A tyrosine on a loop, with a leucine and a methionine close by, marked the site on our target, a GCN5-related N-acetyltransferase from Melissococcus plutonius.

Here is the target: MNYYTKQLKELTSEQFYRIAQLRISVFVVEQNCPYQEIDTLDEIAWHIWLEDEKDNIVGYTRVINYEDYASFGRVLIAPTYRNSGLGKSLVAHTISFINEKYPNQPIVISGQAYLKMFYESFGFQAISDRYLEDNIPHIKMRKVFSSDK

And here is the 64-residue starting minibinder: GVDDMKFPKYDTIEEILQYLVLMIFNLESREVLEAFLRSQGDFSPEERSELIDEAQYRVDRGFN

The two are predicted to dock like this:
Amino acid sequence: MNYYTKQLKELTSEQFYRIAQLRISVFVVEQNCPYQEIDTLDEIAWHIWLEDEKDNIVGYTRVINYEDYASFGRVLIAPTYRNSGLGKSLVAHTISFINEKYPNQPIVISGQAYLKMFYESFGFQAISDRYLEDNIPHIKMRKVFSSDK
Amino acid sequence: GVDDMKFPKYDTIEEILQYLVLMIFNLESREVLEAFLRSQGDFSPEERSELIDEAQYRVDRGFN
Repeated sequence: MNYYTKQLKELTSEQFYRIAQLRISVFVVEQNCPYQEIDTLDEIAWHIWLEDEKDNIVGYTRVINYEDYASFGRVLIAPTYRNSGLGKSLVAHTISFINEKYPNQPIVISGQAYLKMFYESFGFQAISDRYLEDNIPHIKMRKVFSSDK
Repeated sequence: GVDDMKFPKYDTIEEILQYLVLMIFNLESREVLEAFLRSQGDFSPEERSELIDEAQYRVDRGFN
């Protein structure tokens, strides 16, 4: 399996089409949540994805740098690759990319509250109370810069 | 055996679900997930199956 990292202008039309197709299939169709899933942040983001040996996209994240901190979201694993450990690996790879690209910046995410312990295992700490986003409880979480992961 | 494993103990269903999610991300076997739930309280086999299914759904749904 291979990781790829590109900004929008570096993506081919087909690469972005496959990324968008997968994001919409998971976040809009499977989750039954209609919204503008492709948004203006895609224009400034790093798009990180994982391909299997047949060049299928099996995992994806999106990284946004906000001058004082970095963030990531849109974390997904393709349905056929769930229960393979790729979710942990994908988040670890994304953190490693951010630490290398934007050293000395903390990482701040809006994590779903039910993933709190998962993100804590990477060194994130809650920095807000719970709040609703799309009727799902979320917590803002922060990880200070570390070269470890 | 898996019942000899030491697990943290939690007071709420939501904390139990969060720990199940973490265990699933860490590729713990079904047997280990069941042992954790047995350590948390008197869940029926059906209730344990429902909790594991909910945790699995949370792992699978993606993170906005």

That tyrosine was the target's Tyr114. The binder's first helix lay against it and its neighbors Leu115, Met117 and Phe118, while the third helix and tail reached toward target Arg82 and Val75. Each variant was built on the best design so far, the parent sequence. Plausible as they may sound, all these structures and outcomes were computed, not measured.

## Leu22→Phe

The first mutation modeled was Leu22→Phe, and it appeared to impair binding. From helix 1, the leucine had only grazed target Met117, Phe118 and Ser121. The variant could not be placed reliably, perhaps because the ring needed more room.

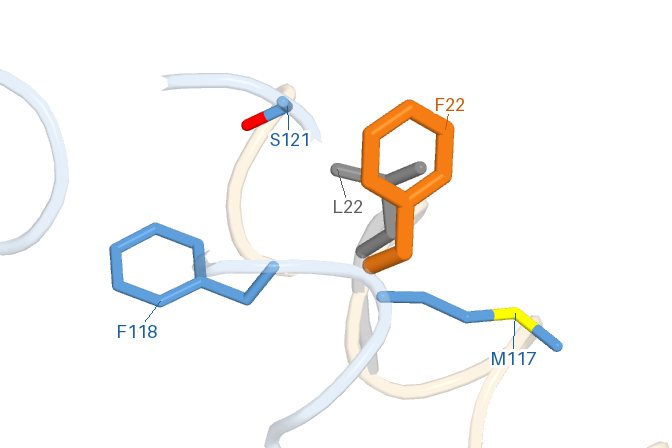
Leu22→Phe beside target Met117, Phe118 and Ser121, with the old side chain gray, the new one orange and target residues blue. Dashes in these pictures mark polar contacts in a single prediction; the description keeps to bonds found in a majority of the models.

## Val21→Trp

The Val21→Trp variant was predicted to engage the target less strongly than the parent sequence. This helix 1 valine had brushed target Tyr114 and Leu115. Tryptophan left the pose uncertain, suggesting limited space there.

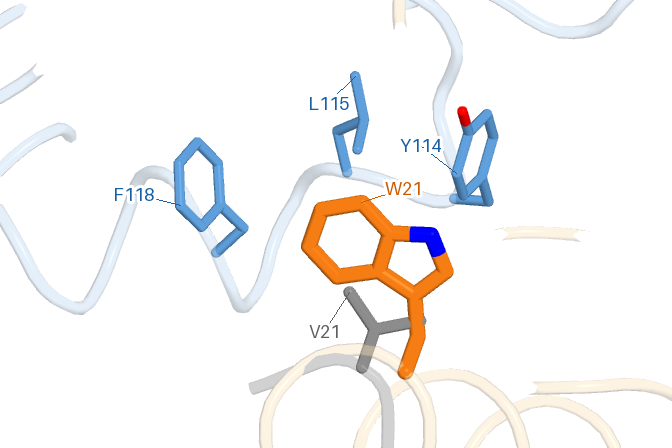
Val21→Trp with target Tyr114, Leu115 and Phe118.

## Arg61→Tyr

With Arg61→Tyr, in helix 3, binding was expected to be better. The arginine had made a backbone hydrogen bond to target Gln31, whereas the tyrosine rested against target Glu30. That packing may have helped, but contacts were also lost, including binder Phe63's backbone pairing with target Val75, so the explanation was incomplete. This became the parent sequence.

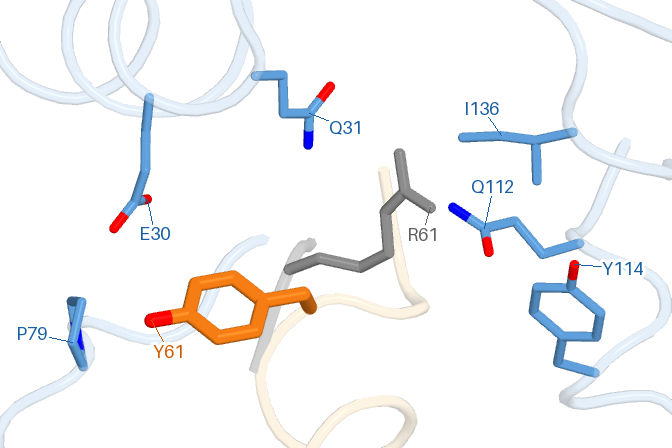
Arg61→Tyr with target residues including Glu30, Gln31 and Tyr114.

## Gly62→Phe

Next, Gly62→Phe was modeled, and it appeared to impair binding severely. The glycine, in the binder's tail, had formed a backbone hydrogen bond to target Gln112, and no convincing complex emerged with phenylalanine. Glycine's small size or backbone freedom may have mattered.

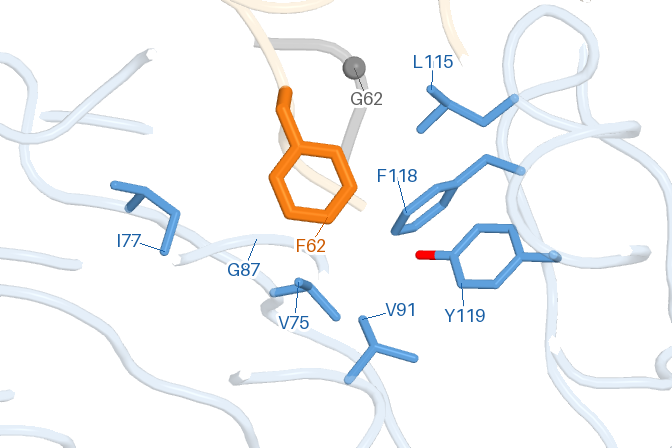
Gly62→Phe with target residues including Val75, Leu115 and Tyr119.

## Phe25→Lys and Arg58→Tyr

The variant carrying Phe25→Lys and Arg58→Tyr was predicted to bind far less strongly than the parent sequence. Binder Phe25, in helix 1, had covered target Leu115 and Phe118, and Arg58, in helix 3, had leaned on target Tyr114. No dependable pose remained. Putting a charge against a hydrophobic patch was a plausible cause, though neither mutation was tested alone.

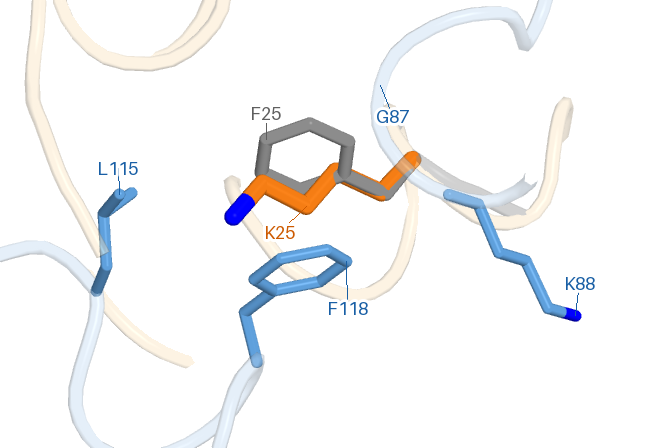
Phe25→Lys, laid onto the earlier design's pose, near target Lys88, Leu115 and Phe118.

## Asp60→Ser and Tyr61→Gln

With Asp60→Ser and Tyr61→Gln, computed binding was much poorer. These helix 3 residues had rested on target Arg82 and Glu30, respectively, and the new complex was uncertain. Losing a negative charge near the arginine, losing the ring, or both could have been responsible.

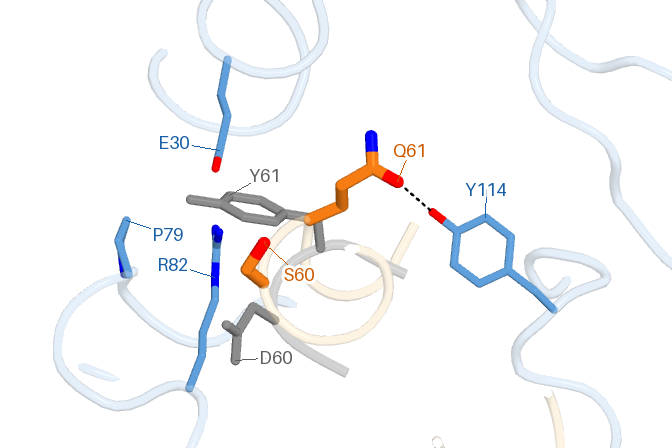
Asp60→Ser and Tyr61→Gln with target Glu30, Pro79, Arg82 and Tyr114.

## Arg58→Tyr and Val59→Ala

Modeled together in helix 3, Arg58→Tyr and Val59→Ala appeared to enhance binding greatly. The tyrosine lay against target Tyr114, as the arginine had, while binder position 59 made no lasting contact before or after. Over in helix 1, Glu14 gained contacts with target Tyr114 and Arg130, and Glu15 regained target Met117. Aromatic packing may have seated the binder better, but the credit could not be divided. Both mutations entered the parent sequence.

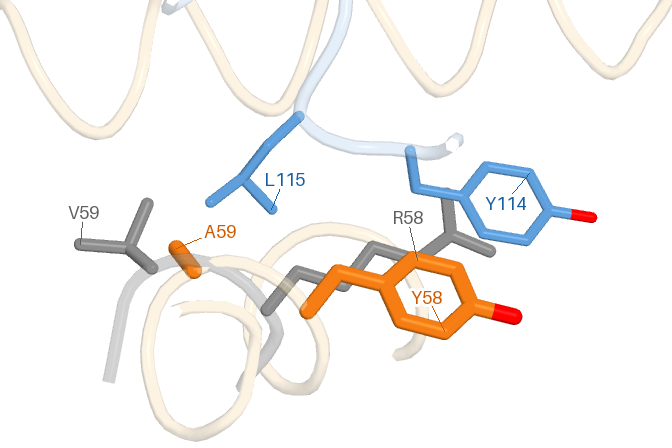
Arg58→Tyr and Val59→Ala with target Tyr114 and Leu115.

## Tyr19→Glu and Gly62→Phe

The Tyr19→Glu and Gly62→Phe variant was predicted to hold the target less strongly than this new parent sequence. In helix 1, the tyrosine had pressed against target Met117, which glutamate scarcely reached. In the tail, the phenylalanine only skimmed target Leu115, and its neighbors Phe63 and Asn64 lost target Tyr119 and Phe27. Either mutation could have cost useful packing.

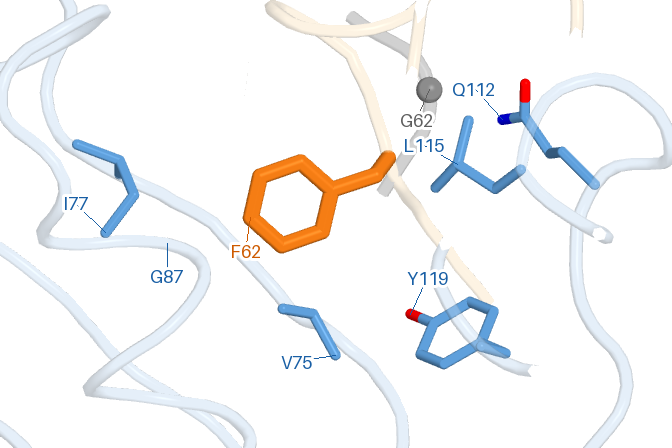
Gly62→Phe with target residues including Gln112, Leu115 and Tyr119.

## Phe63→Ile

With Phe63→Ile, binding was expected to be comparable. The tail's phenylalanine had nestled among target Val75, Gly87, Val91, Leu115, Phe118 and Tyr119. Isoleucine kept most of these, losing Val91 and meeting Tyr119 through a backbone hydrogen bond instead. Another hydrophobic side chain apparently sufficed, but the parent sequence stayed unchanged.

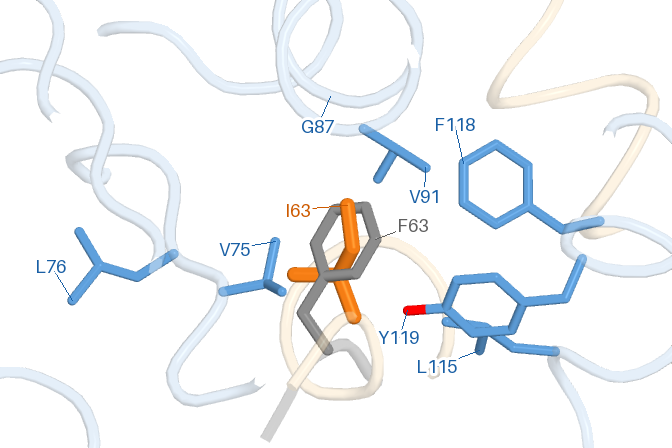
Phe63→Ile with target residues including Val75, Val91, Phe118 and Tyr119.

## Asp60→Glu and Phe63→Tyr

When Asp60→Glu and Phe63→Tyr were modeled, they appeared to impair binding. The glutamate kept target Arg82 and added a hydrogen bond to target Asn83, and binder Asn64 gained hydrogen bonds too. The tyrosine, however, traded target Val91, Leu115, Phe118 and Tyr119 for Leu76 and Ile77. Its hydroxyl may have suited that hydrophobic pocket poorly, though the glutamate could not be cleared.

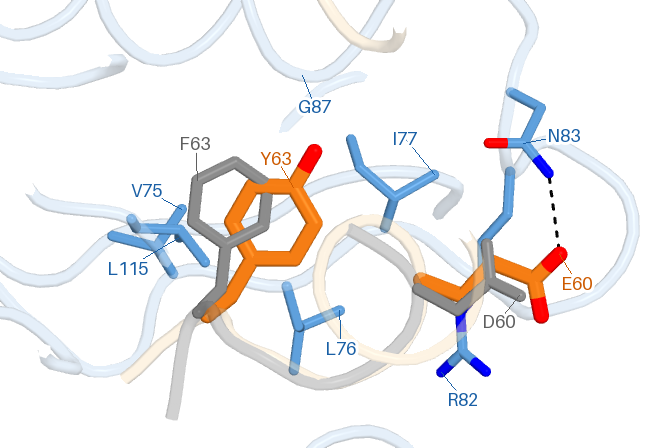
Asp60→Glu and Phe63→Tyr with target residues including Val75, Ile77, Arg82 and Asn83.

## Phe25→Ala and Leu27→Phe

The Phe25→Ala and Leu27→Phe variant had far weaker predicted binding than the parent sequence. Alanine kept target Phe118 but lost Leu115. In the loop after helix 1, the new phenylalanine kept target Ser84 and Gly85 but lost Asn83. Binder Val21 and Phe63 also shed contacts, suggesting that the pair loosened the hydrophobic cluster.

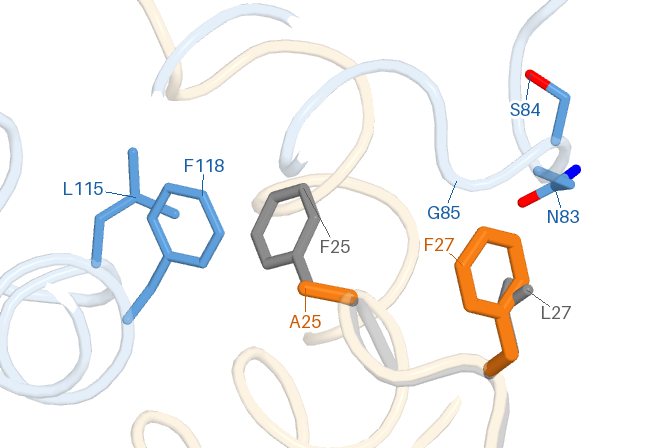
Phe25→Ala and Leu27→Phe with target Asn83, Ser84, Gly85, Leu115 and Phe118.

## Val21→Leu and Asp60→Leu

With Val21→Leu and Asp60→Leu, binding was expected to be much poorer. Binder position 21 switched from target Leu115 to Tyr114, which binder Glu14 no longer reached. Position 60 kept its contacts with target Arg82 but gave up the complementary charge. Added bulk, lost charge or both may have hurt.

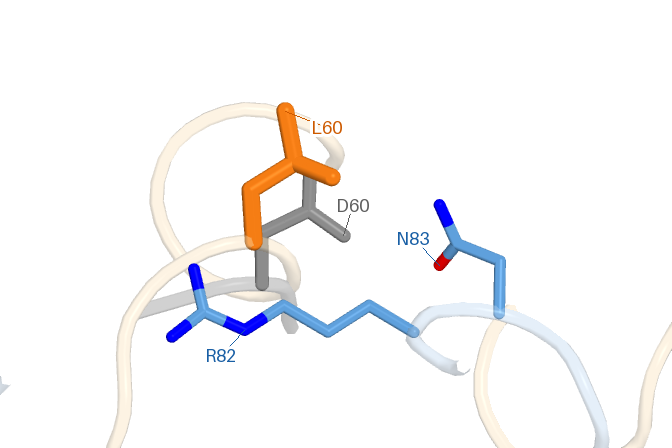
Asp60→Leu with target Arg82 and Asn83.

## Tyr10→Met and Gln18→Lys

Modeling Tyr10→Met with Gln18→Lys suggested badly impaired binding. Binder Tyr10, in the opening loop, had touched target Met117. Gln18, in helix 1, had hydrogen-bonded to the backbone of target Ala113 while lying against Tyr114, Lys116 and Met117. The variant found no trustworthy pose, possibly because the new lysine faced the like charge of target Lys116, although the methionine may have contributed.

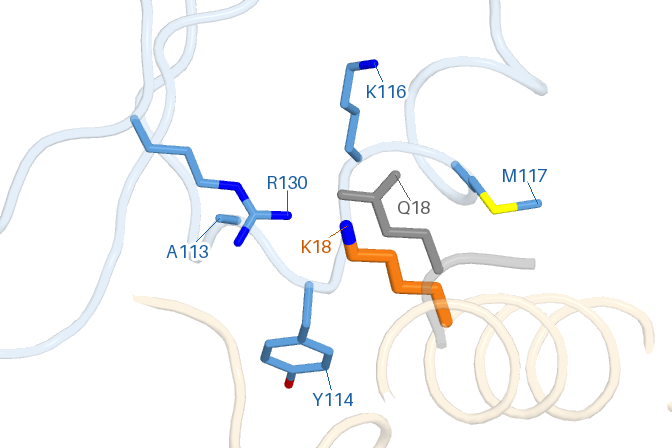
Gln18→Lys with target Ala113, Tyr114, Lys116, Met117 and Arg130.

## Asn26→Asp

The Asn26→Asp variant was predicted to engage the target about as strongly as the parent sequence. A hydrogen bond from helix 1 to target Lys88 became a salt bridge, whose attraction may have been offset by the cost of shedding water. The mutation was not kept.

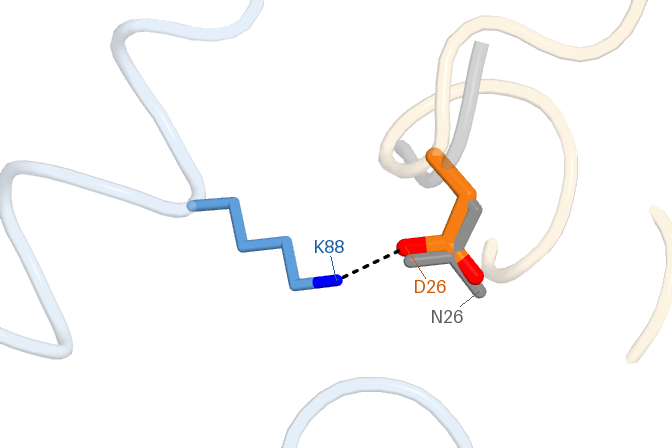
Asn26→Asp with target Lys88.

## Leu17→Val and Gln18→Leu

With Leu17→Val and Gln18→Leu, both in helix 1, computed binding was far poorer. The shorter valine lost target Tyr114, and the new leucine, though still against target Tyr114 and Met117, could not hydrogen-bond to Ala113. Binder Glu14 and Glu15 lost their packing too, as if this stretch of helix had loosened.

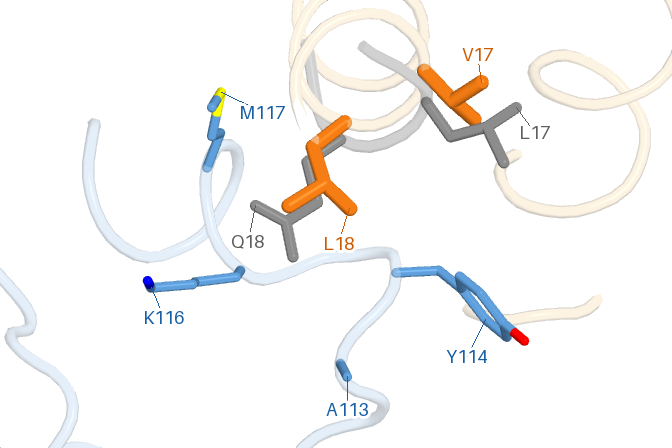
Leu17→Val and Gln18→Leu with target Ala113, Tyr114, Lys116 and Met117.

## Tyr10→Phe

In the model, Tyr10→Phe appeared to leave binding essentially unaffected. Either ring rested on target Met117, so the hydroxyl seemed dispensable. The parent sequence kept its tyrosine.

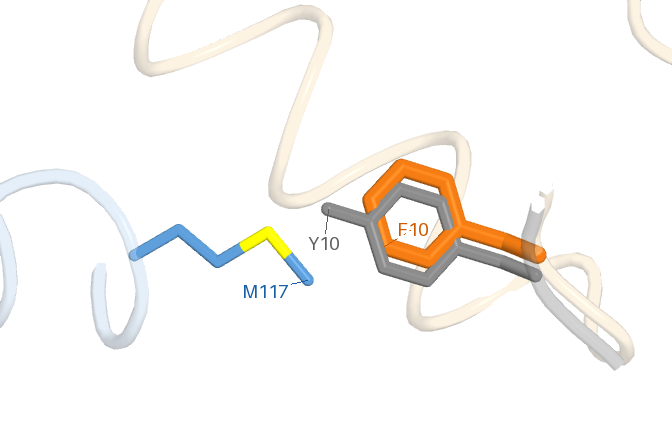
Tyr10→Phe with target Met117.

## Val21→Leu

The Val21→Leu variant was predicted to bind far less strongly than the parent sequence. Leucine kept target Leu115 and added Tyr114, but binder Glu14 lost its packing against target Tyr114 and Arg130, and binder Leu22 lost target Met117. One extra carbon apparently unsettled the neighbors, which could account for the earlier result with Asp60→Leu.

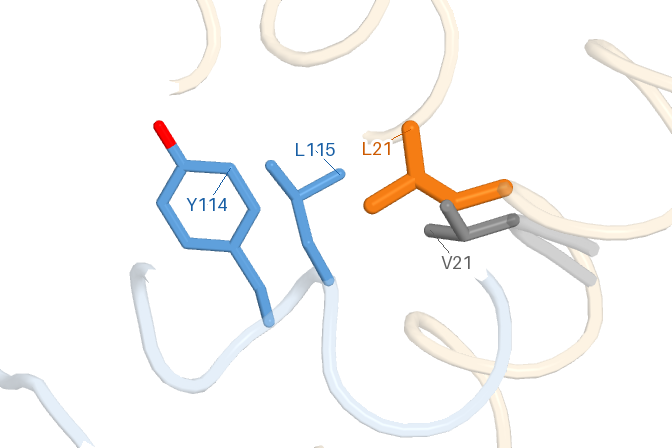
Val21→Leu with target Tyr114 and Leu115.

## What the predictions favored

The best design carried Arg58→Tyr, Val59→Ala and Arg61→Tyr. It was predicted to bind far better than the start, with a confidently modeled interface.

Here is its sequence: GVDDMKFPKYDTIEEILQYLVLMIFNLESREVLEAFLRSQGDFSPEERSELIDEAQYYADYGFN

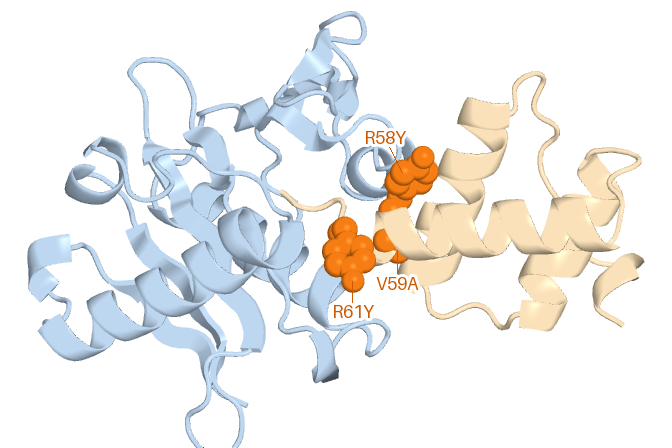
The final complex, with the target pale blue, the binder pale orange and side chains that differ from the start as orange spheres.

So what did this target want? The predictions favored hydrophobic side chains against its Leu115 and Phe118: phenylalanine at binder position 25, and phenylalanine or isoleucine at 63. Around target Tyr114 and Met117, they favored keeping binder Leu17, Tyr19 and the hydrogen-bonding Gln18, with a small valine at 21. In helix 3, they preferred tyrosine at 61 and tyrosine at 58 paired with alanine at 59, and no variant replacing Asp60 helped. Binder position 10 accepted either ring tried, and 26 took asparagine or aspartate.

The clearest thing to avoid was extra bulk at binder positions 21, 22 and 62. Paired mutations also argued, less directly, against lysine at 18 or 25, and against trading hydrophobic packing at 63 for more hydrogen bonds.